Scientist: The target is the quinol monooxygenase YgiN from Actinomycetota.

Target sequence: MHVMIRSKVGAEHVERSLELLREVYAELDRVRPERLRYASYQLDDKVTFVAFAEMDGPEVLRPLEAFQRYRAALDEFCEDPPELTMLDEVGSYGFR

Starting nanobody, numbered sequentially along the chain: EVQLVESGGGLVQAGGSLRLSCVASGIDISTRLMAWYRQPPGNERDWVATILKESTKYADSVKGRFTVSRDNAKNTLYLQMNSLEPEDTATYYCWDYYGDIWGQGTLVTVSS

This is the structural model for those sequences.
């Protein structure tokens, strides 16, 4: 399954959000979970972040402690809750 | 407090059908990522199906046979299981992704 996550953080939280994301990617590099692909992007406005997750099922995210900390922090950092959208893959190139 | 309660499991012959229900309380499932999992005897829990708003996804092993749906007025998640096979024998759980909340499960036994 493919999911897009869009988060808009308060400007004062941008630096902390990036720090938490670095911890997420350090965890992913260490744990190397099977059946998960994850990518994060910051938009030109600096406050909007878009992530894409490809996974067999959402349970792969449960044991990722840094990810759960990042996700919990977004409750404080975002005025509106992060928006999740389920996607159908049309194709990909160079991301594998 | 959040609770998920599954029901509708039982014994069914191969080729038969069952409809599982998961009644939610303490959350509104209409906008939540909800999922069905199953645990075959002596094995780990396997993903079965996911629903988020109007979007659904299925494990390859159940595509075309199982349908996940919900009734927002009853705050209830459903799993319609058709063309059941002995390999579908498992305890079936519903799951709230965000809260990491599981139901207690409902046993489905498919006899040959």
């Amino acid at each position: 399954m493919h999911v897009m996550i869009r988060s808009k953080v308060g400007a004062e939280h941008v630096e902390r959000s990036l720090e938490l994301l670095r911890e997420v990617y350090a965890e992913l590099d260490r744990v190397r979970p099977e059946r998960l692909r994850y990518a994060s992007y910051q938009l030109d406005d600096k406050v909007t972040f878009v992530a894409f997750a490809e996974m067999d099922g959402p349970e792969v995210l449960r044991p990722l402690e840094a990810f759960q900390r990042y996700r919990a922090a977004l409750d404080e950092f975002c005025e509106d809750p992060p928006e999740l959208t389920m996607l159908d893959e049309v194709g990909s190139y160079g991301f594998r | 407090e959040v609770q998920l309660v599954e029901s509708g499991g039982g014994l069914v012959q191969a080729g038969g059908s069952l409809r599982l229900s998961c009644v939610a309380s303490g959350i509104d499932i209409s906008t939540r990522l909800m999922a069905w999992y199953r645990q075959p005897p002596g094995n780990e829990r396997d993903w079965v199906a996911t629903i988020l708003k109007e979007s659904t996804k299925y494990a390859d092993s159940v595509k075309g046979r199982f349908t996940v749906s919900r009734d927002n007025a009853k705050n209830t998640l459903y799993l319609q299981m058709n063309s059941l096979e002995p390999e579908d024998t498992a305890t079936y759980y519903c799951w709230d992704y965000y809260g990491d909340i599981w139901g207690q499960g409902t046993l489905v036994t498919v006899s040959s």

Colleague: All the structures and changes in binding here come from computation, not measurement.

Scientist: The first step is L33V, in the nanobody's CDR1. What does the leucine touch, and how does valine fare?

Colleague: The starting design has no reliable pose, so the leucine has no known partners. L33V ranks worse. The mutant's placement is uncertain too, which leaves the result unexplained.

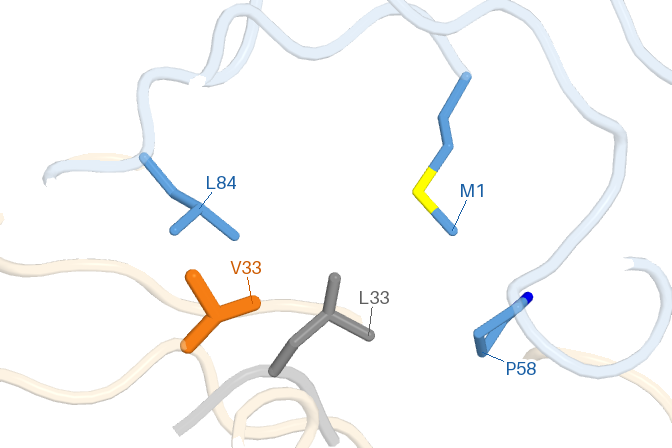
L33V near target M1, P58 and L84, with the old side chain gray, the new one orange and target residues blue. Here and below, any dashes link polar atoms that lie close in one sampled model; a bond that most other predictions lack is treated as absent in the text.

Scientist: What about I51W+L52V in CDR2, where the original contacts are also unknown?

Colleague: The pair is predicted to impair binding. With no dependable pose, neither the added bulk at 51 nor the shorter side chain at 52 can be singled out.

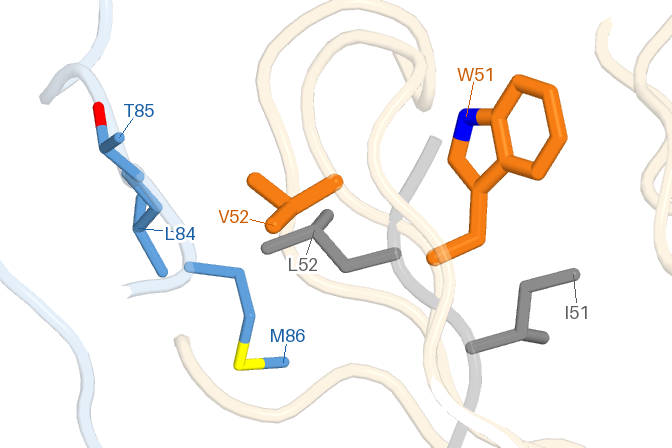
I51W+L52V, with target L84, T85 and M86.

Scientist: T50Y replaces a small CDR2 residue, again without assigned partners, with an aromatic one.

Colleague: It ranks about the same, and the complex stays unresolved. The starting design remains the incumbent, the best so far.

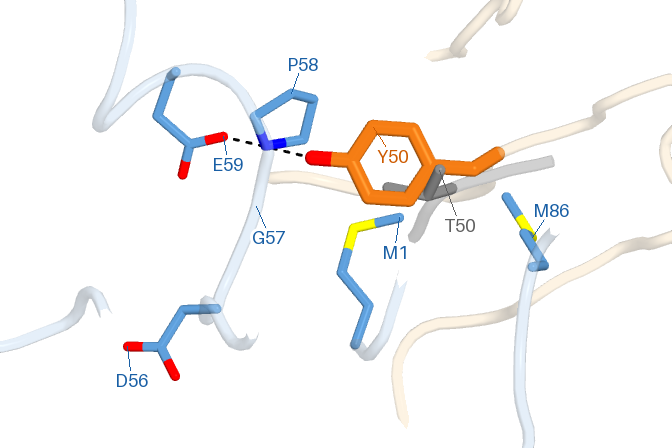
T50Y, shown with target M1, D56, P58 and M86.

Scientist: And Y98R+D100L? That adds a positive charge to CDR3 and removes a negative one.

Colleague: Neither original residue can be placed against the target. The combination is computed to be unfavorable and yields no trustworthy contacts to say why.

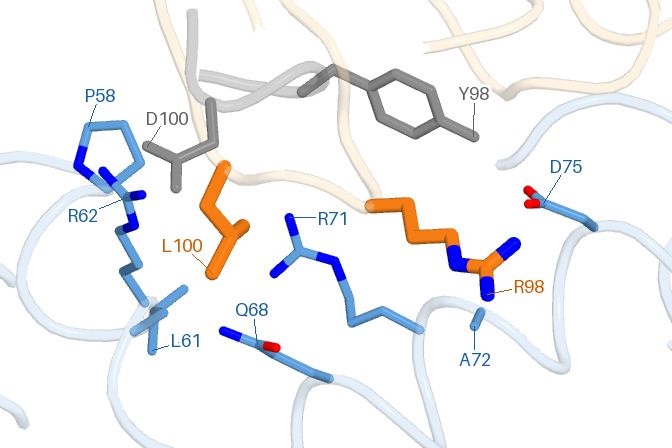
Y98R+D100L, with target R62, R71 and D75.

Scientist: How does L52Y do alone, with that leucine's partners still unknown?

Colleague: It is predicted to bind worse. Tyrosine is larger and more polar, but without a settled pose I can't tell which difference matters.

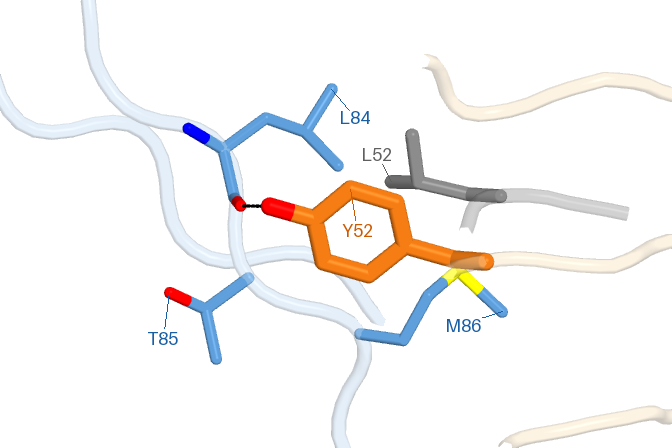
L52Y beside target L84, T85 and M86.

Scientist: L52D+S55F puts an acid and an aromatic ring into CDR2, at positions with no established contacts.

Colleague: That is expected to reduce affinity. The binding mode is still unclear, so the cause is too, and the starting design stays.

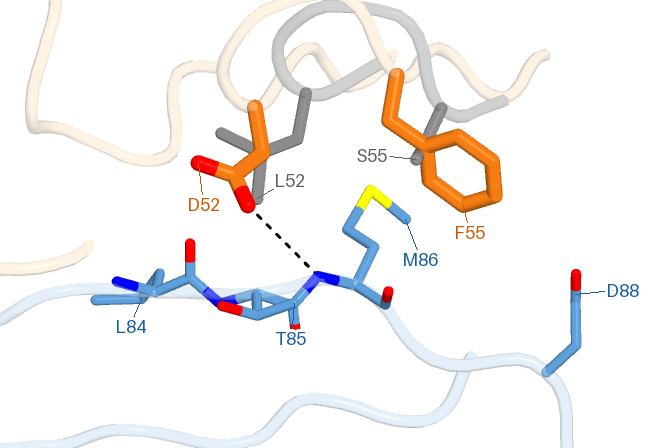
L52D+S55F, with target L84, M86 and D88.

Scientist: Next is K57R in CDR2, which keeps the charge. The lysine has no assignable contacts either.

Colleague: K57R is predicted to improve binding and becomes the incumbent. A credible pose appears, with the arginine lying against target M1 and M86, hydrogen bonding to the backbone of L87 and forming a salt bridge with D88. Its guanidinium reaches farther than lysine's amine and offers more hydrogen bond donors, which probably lets it engage backbone and acid together.

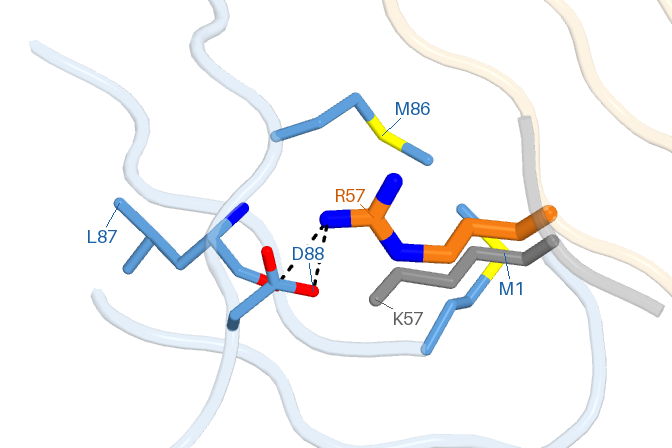
K57R among target M1, M86, L87 and D88.

Scientist: What happens with R57T, given that arginine's contacts with target M1, M86, L87 and D88?

Colleague: Threonine ranks worse, and the pose becomes uncertain again. A short, neutral side chain presumably cannot span those partners. The arginine stays.

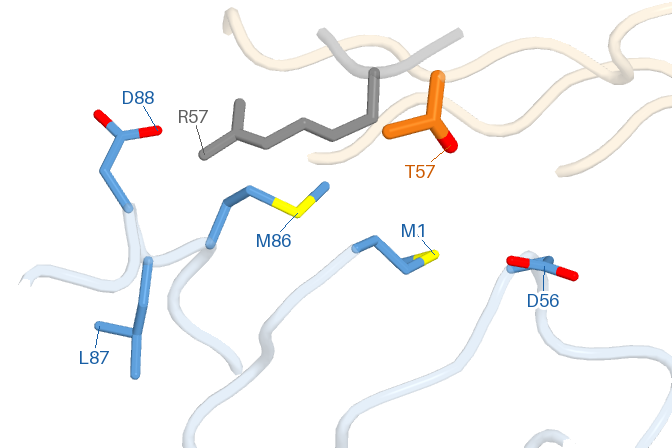
R57T, with target M1, M86, L87 and D88.

Scientist: Now L33M+Y98K, in CDR1 and CDR3. What do the old residues reach?

Colleague: Very little: L33 grazes target P58 and L84, and Y98 brushes target R71. The pair is predicted to bind far better, and both mutations carry forward. M33 nestles against target M1, P58 and M86, while K98 makes a salt bridge with target D75. A flexible nonpolar chain seems to suit the first patch and a positive charge the second, though the gain can't be divided between them.

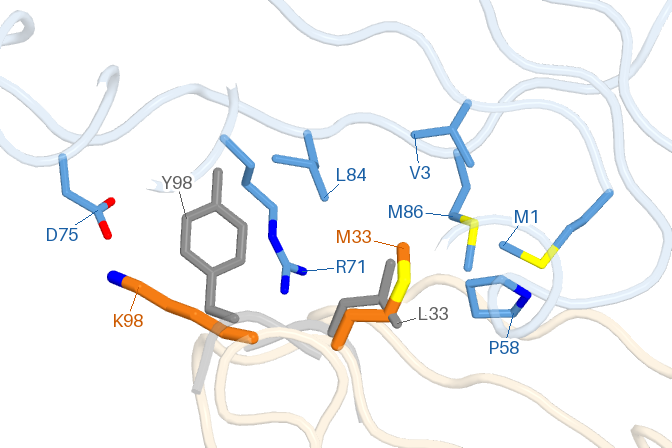
L33M+Y98K, with target M1, P58, D75 and M86.

Scientist: The binder's L52 now rests on target L84 and M86. How does L52F compare?

Colleague: It is computed to be strongly unfavorable. Phenylalanine keeps L84 but loses M86. Elsewhere, binder M33 picks up target L84 and binder W102 leaves target R62. The rigid ring probably fits this patch less well than leucine, so being hydrophobic is not enough.

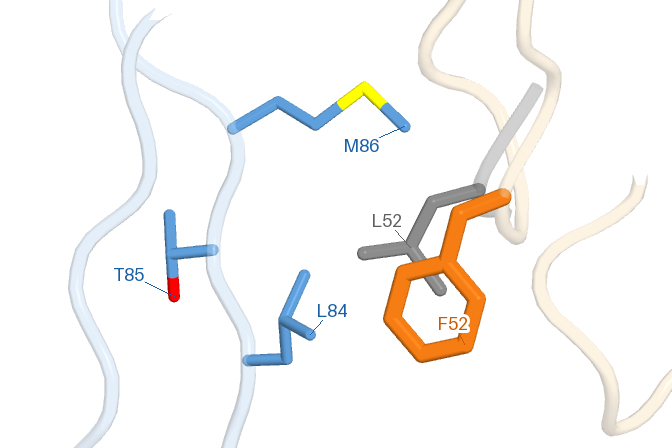
L52F next to target L84, T85 and M86.

Scientist: In CDR3, D100 lies against target R62 and forms a salt bridge with it. What about D100T?

Colleague: The prediction is that it impairs binding. The salt bridge gives way to a backbone hydrogen bond with R62. Framework Y37 loses its hydrogen bond to target E59 and binder Y97 leaves target L61, although binder W102 gains E59. The missing negative charge is the likely cause.

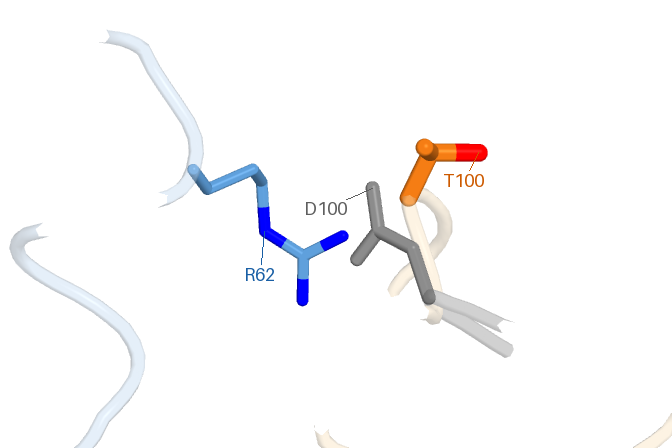
D100T and target R62.

Scientist: Y97Q+D100W changes that aspartate together with a CDR3 neighbor. What does Y97 do?

Colleague: It contacts target P58, L61, R71 and L84, with hydrogen bonds to R71. The double mutant ranks worse. Q97 only skims R71 and L84, while W100 spreads over target P58, L61, R62 and R71. Binder M33 shifts from target M1 and P58 to L84, and binder Y37 again loses its bond to target E59. The tryptophan's broad contact apparently doesn't cover these losses and the missing salt bridge.

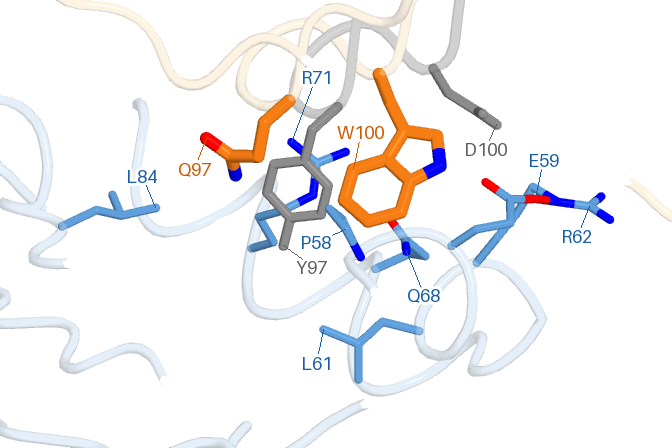
Y97Q+D100W, with target P58, L61, R62 and R71.

Scientist: Back in CDR2, T50 touches target M1 and M86, and S55 touches M86. How does T50I+S55D fare?

Colleague: It is expected to reduce affinity. I50 adds target P58 and D55 keeps M86, but binder M33 and R57 both lose target M1, and framework W47 loses target G57. Isoleucine may crowd its neighbors, or the aspartate may sit poorly beside a methionine.

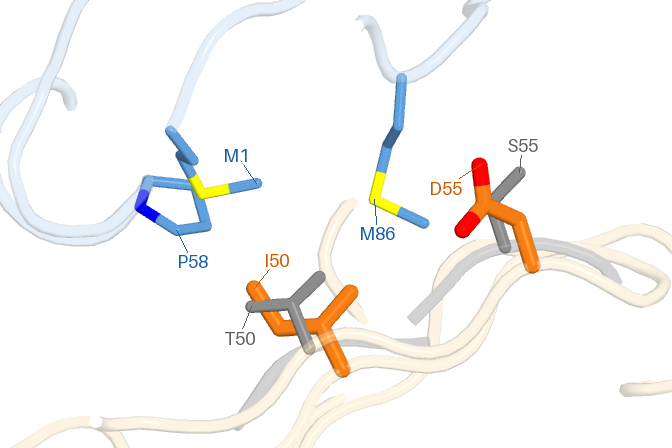
T50I+S55D near target M1, P58 and M86.

Scientist: And W95I+K98N in CDR3? W95 covers target P58, E59 and R62, and K98 pairs with target D75.

Colleague: That design is predicted to bind much worse. I95 makes no lasting contact, N98 merely brushes target R71, P82 and L84, and binder Y97 loses a hydrogen bond to R71. Both the broad ring and the positive charge are gone, and either could account for the drop.

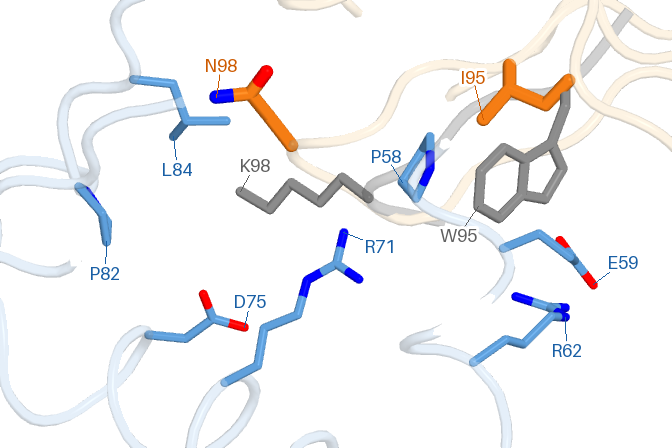
W95I+K98N, with target P58, E59, R62 and D75.

Scientist: I51A+Y97V shortens a residue in each of CDR2 and CDR3. I51 has no persistent target contact, while Y97 has target P58, L61, R71 and L84.

Colleague: The pair is computed to be favorable and becomes the incumbent. A51 stays off the target, and V97 touches only P58. Binder M33 also loses target P58, and binder W102 loses target R62. The contacts don't explain this gain. Smaller side chains might let the loops settle more comfortably, but that is a guess, and neither mutation is tested alone.

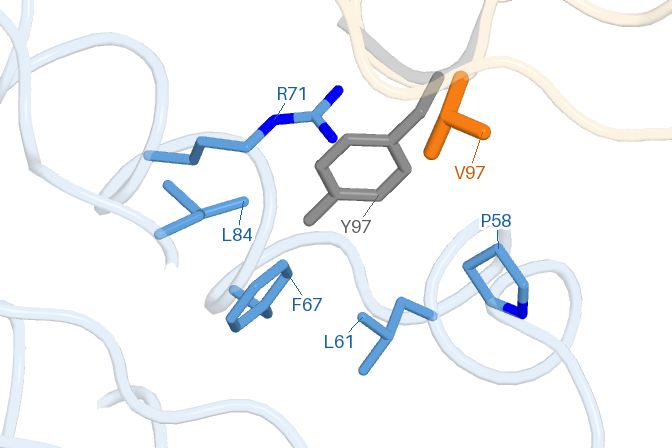
Y97V, with target P58, L61, R71 and L84.

Scientist: In this incumbent, D100 still has its salt bridge to target R62. What does D100F do?

Colleague: It ranks far worse, and the complex no longer has a reliable pose. An aromatic ring can stack on arginine, but here that seems a poor substitute for an opposite charge.

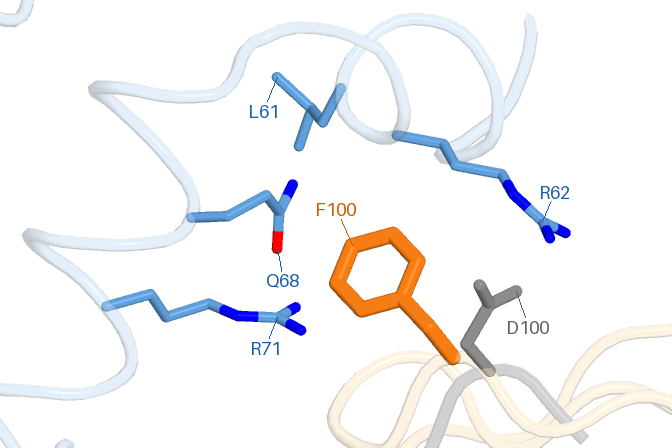
D100F near target L61, R62, Q68 and R71.

Scientist: And D100S, putting a small polar residue in place of that same salt bridge partner?

Colleague: Serine is expected to reduce affinity sharply. It hardly reaches target R62, and binder Y37 loses its hydrogen bond to target E59 as binder W102 moves onto that glutamate. Since small and large replacements both lose, charge looks more important than size.

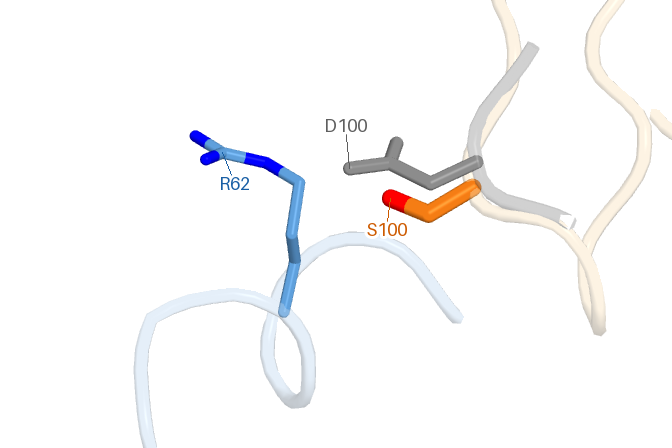
D100S and target R62.

Scientist: Then T50I+D100P, where T50 rests on target M1 and M86 and D100 pairs with target R62.

Colleague: This is predicted to impair binding severely. I50 again adds target P58, and P100 has only a backbone hydrogen bond with R62. Binder W47 gains a bond to target D56's backbone and binder K98 leans on target R71, but binder R57 loses target M1 and binder W95 loses R62. Removing the aspartate could explain the result, though the isoleucine may contribute.

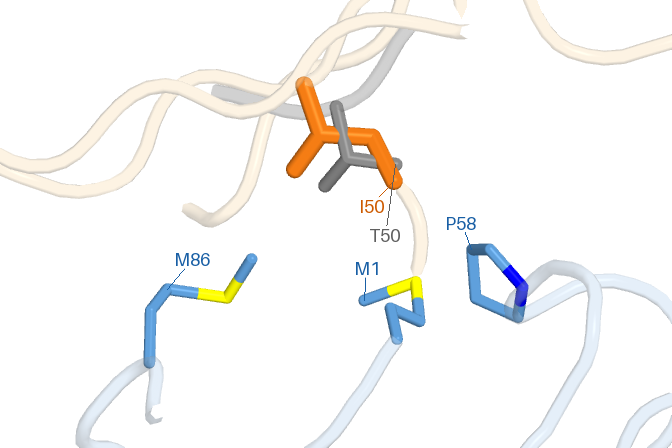
T50I, with target M1, P58 and M86.

Scientist: What about R57K+D100Y? The arginine holds target M1, M86, L87 and D88, and the aspartate holds R62.

Colleague: It is computed to be highly unfavorable, with no dependable pose. That fits the earlier preferences for arginine at 57 and aspartate at 100, although this step can't separate them.

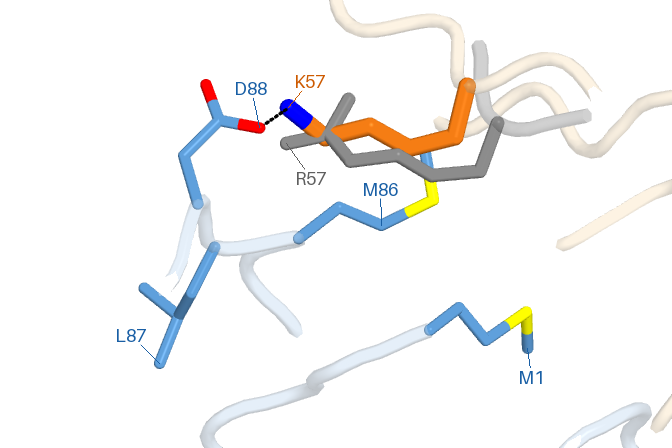
R57K, with target M1, M86, L87 and D88.

Scientist: Which design is best overall?

Colleague: The one carrying L33M+I51A+K57R+Y97V+Y98K. It is predicted to bind far better than the start, with a confidently modelled interface.

Its sequence is: EVQLVESGGGLVQAGGSLRLSCVASGIDISTRMMAWYRQPPGNERDWVATALKESTRYADSVKGRFTVSRDNAKNTLYLQMNSLEPEDTATYYCWDVKGDIWGQGTLVTVSS

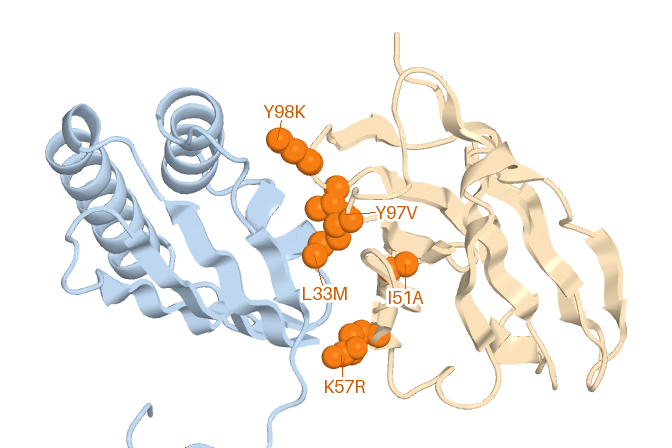
The final complex, with the target pale blue, the binder pale orange and side chains that differ from the start as orange spheres.

Scientist: So what does this target want from a binder?

Colleague: The predictions favor charged partners around a nonpolar patch. Binder R57 pairs with target D88 and the L87 backbone, binder D100 with target R62, and binder K98 with target D75. The first two have the clearest support, from single mutations.

On the patch, binder M33, T50, L52 and S55 together cover target M1, L84 and M86, which appear to suit small or flexible side chains. Binder W95 supplies a broad ring over target P58, E59 and R62, with V97 also on P58. The framework contributes Y37, hydrogen bonding to target E59, and W47, resting on target M1, D56 and G57. Small residues at 51 and 97 are favored as a pair.

The predictions argue against lysine or threonine at 57, neutral residues at 100, aromatic rings at 52, and giving up W95 and K98 together. Isoleucine at 50 appears only in losing pairs, and as those show, an extra contact need not mean better predicted binding.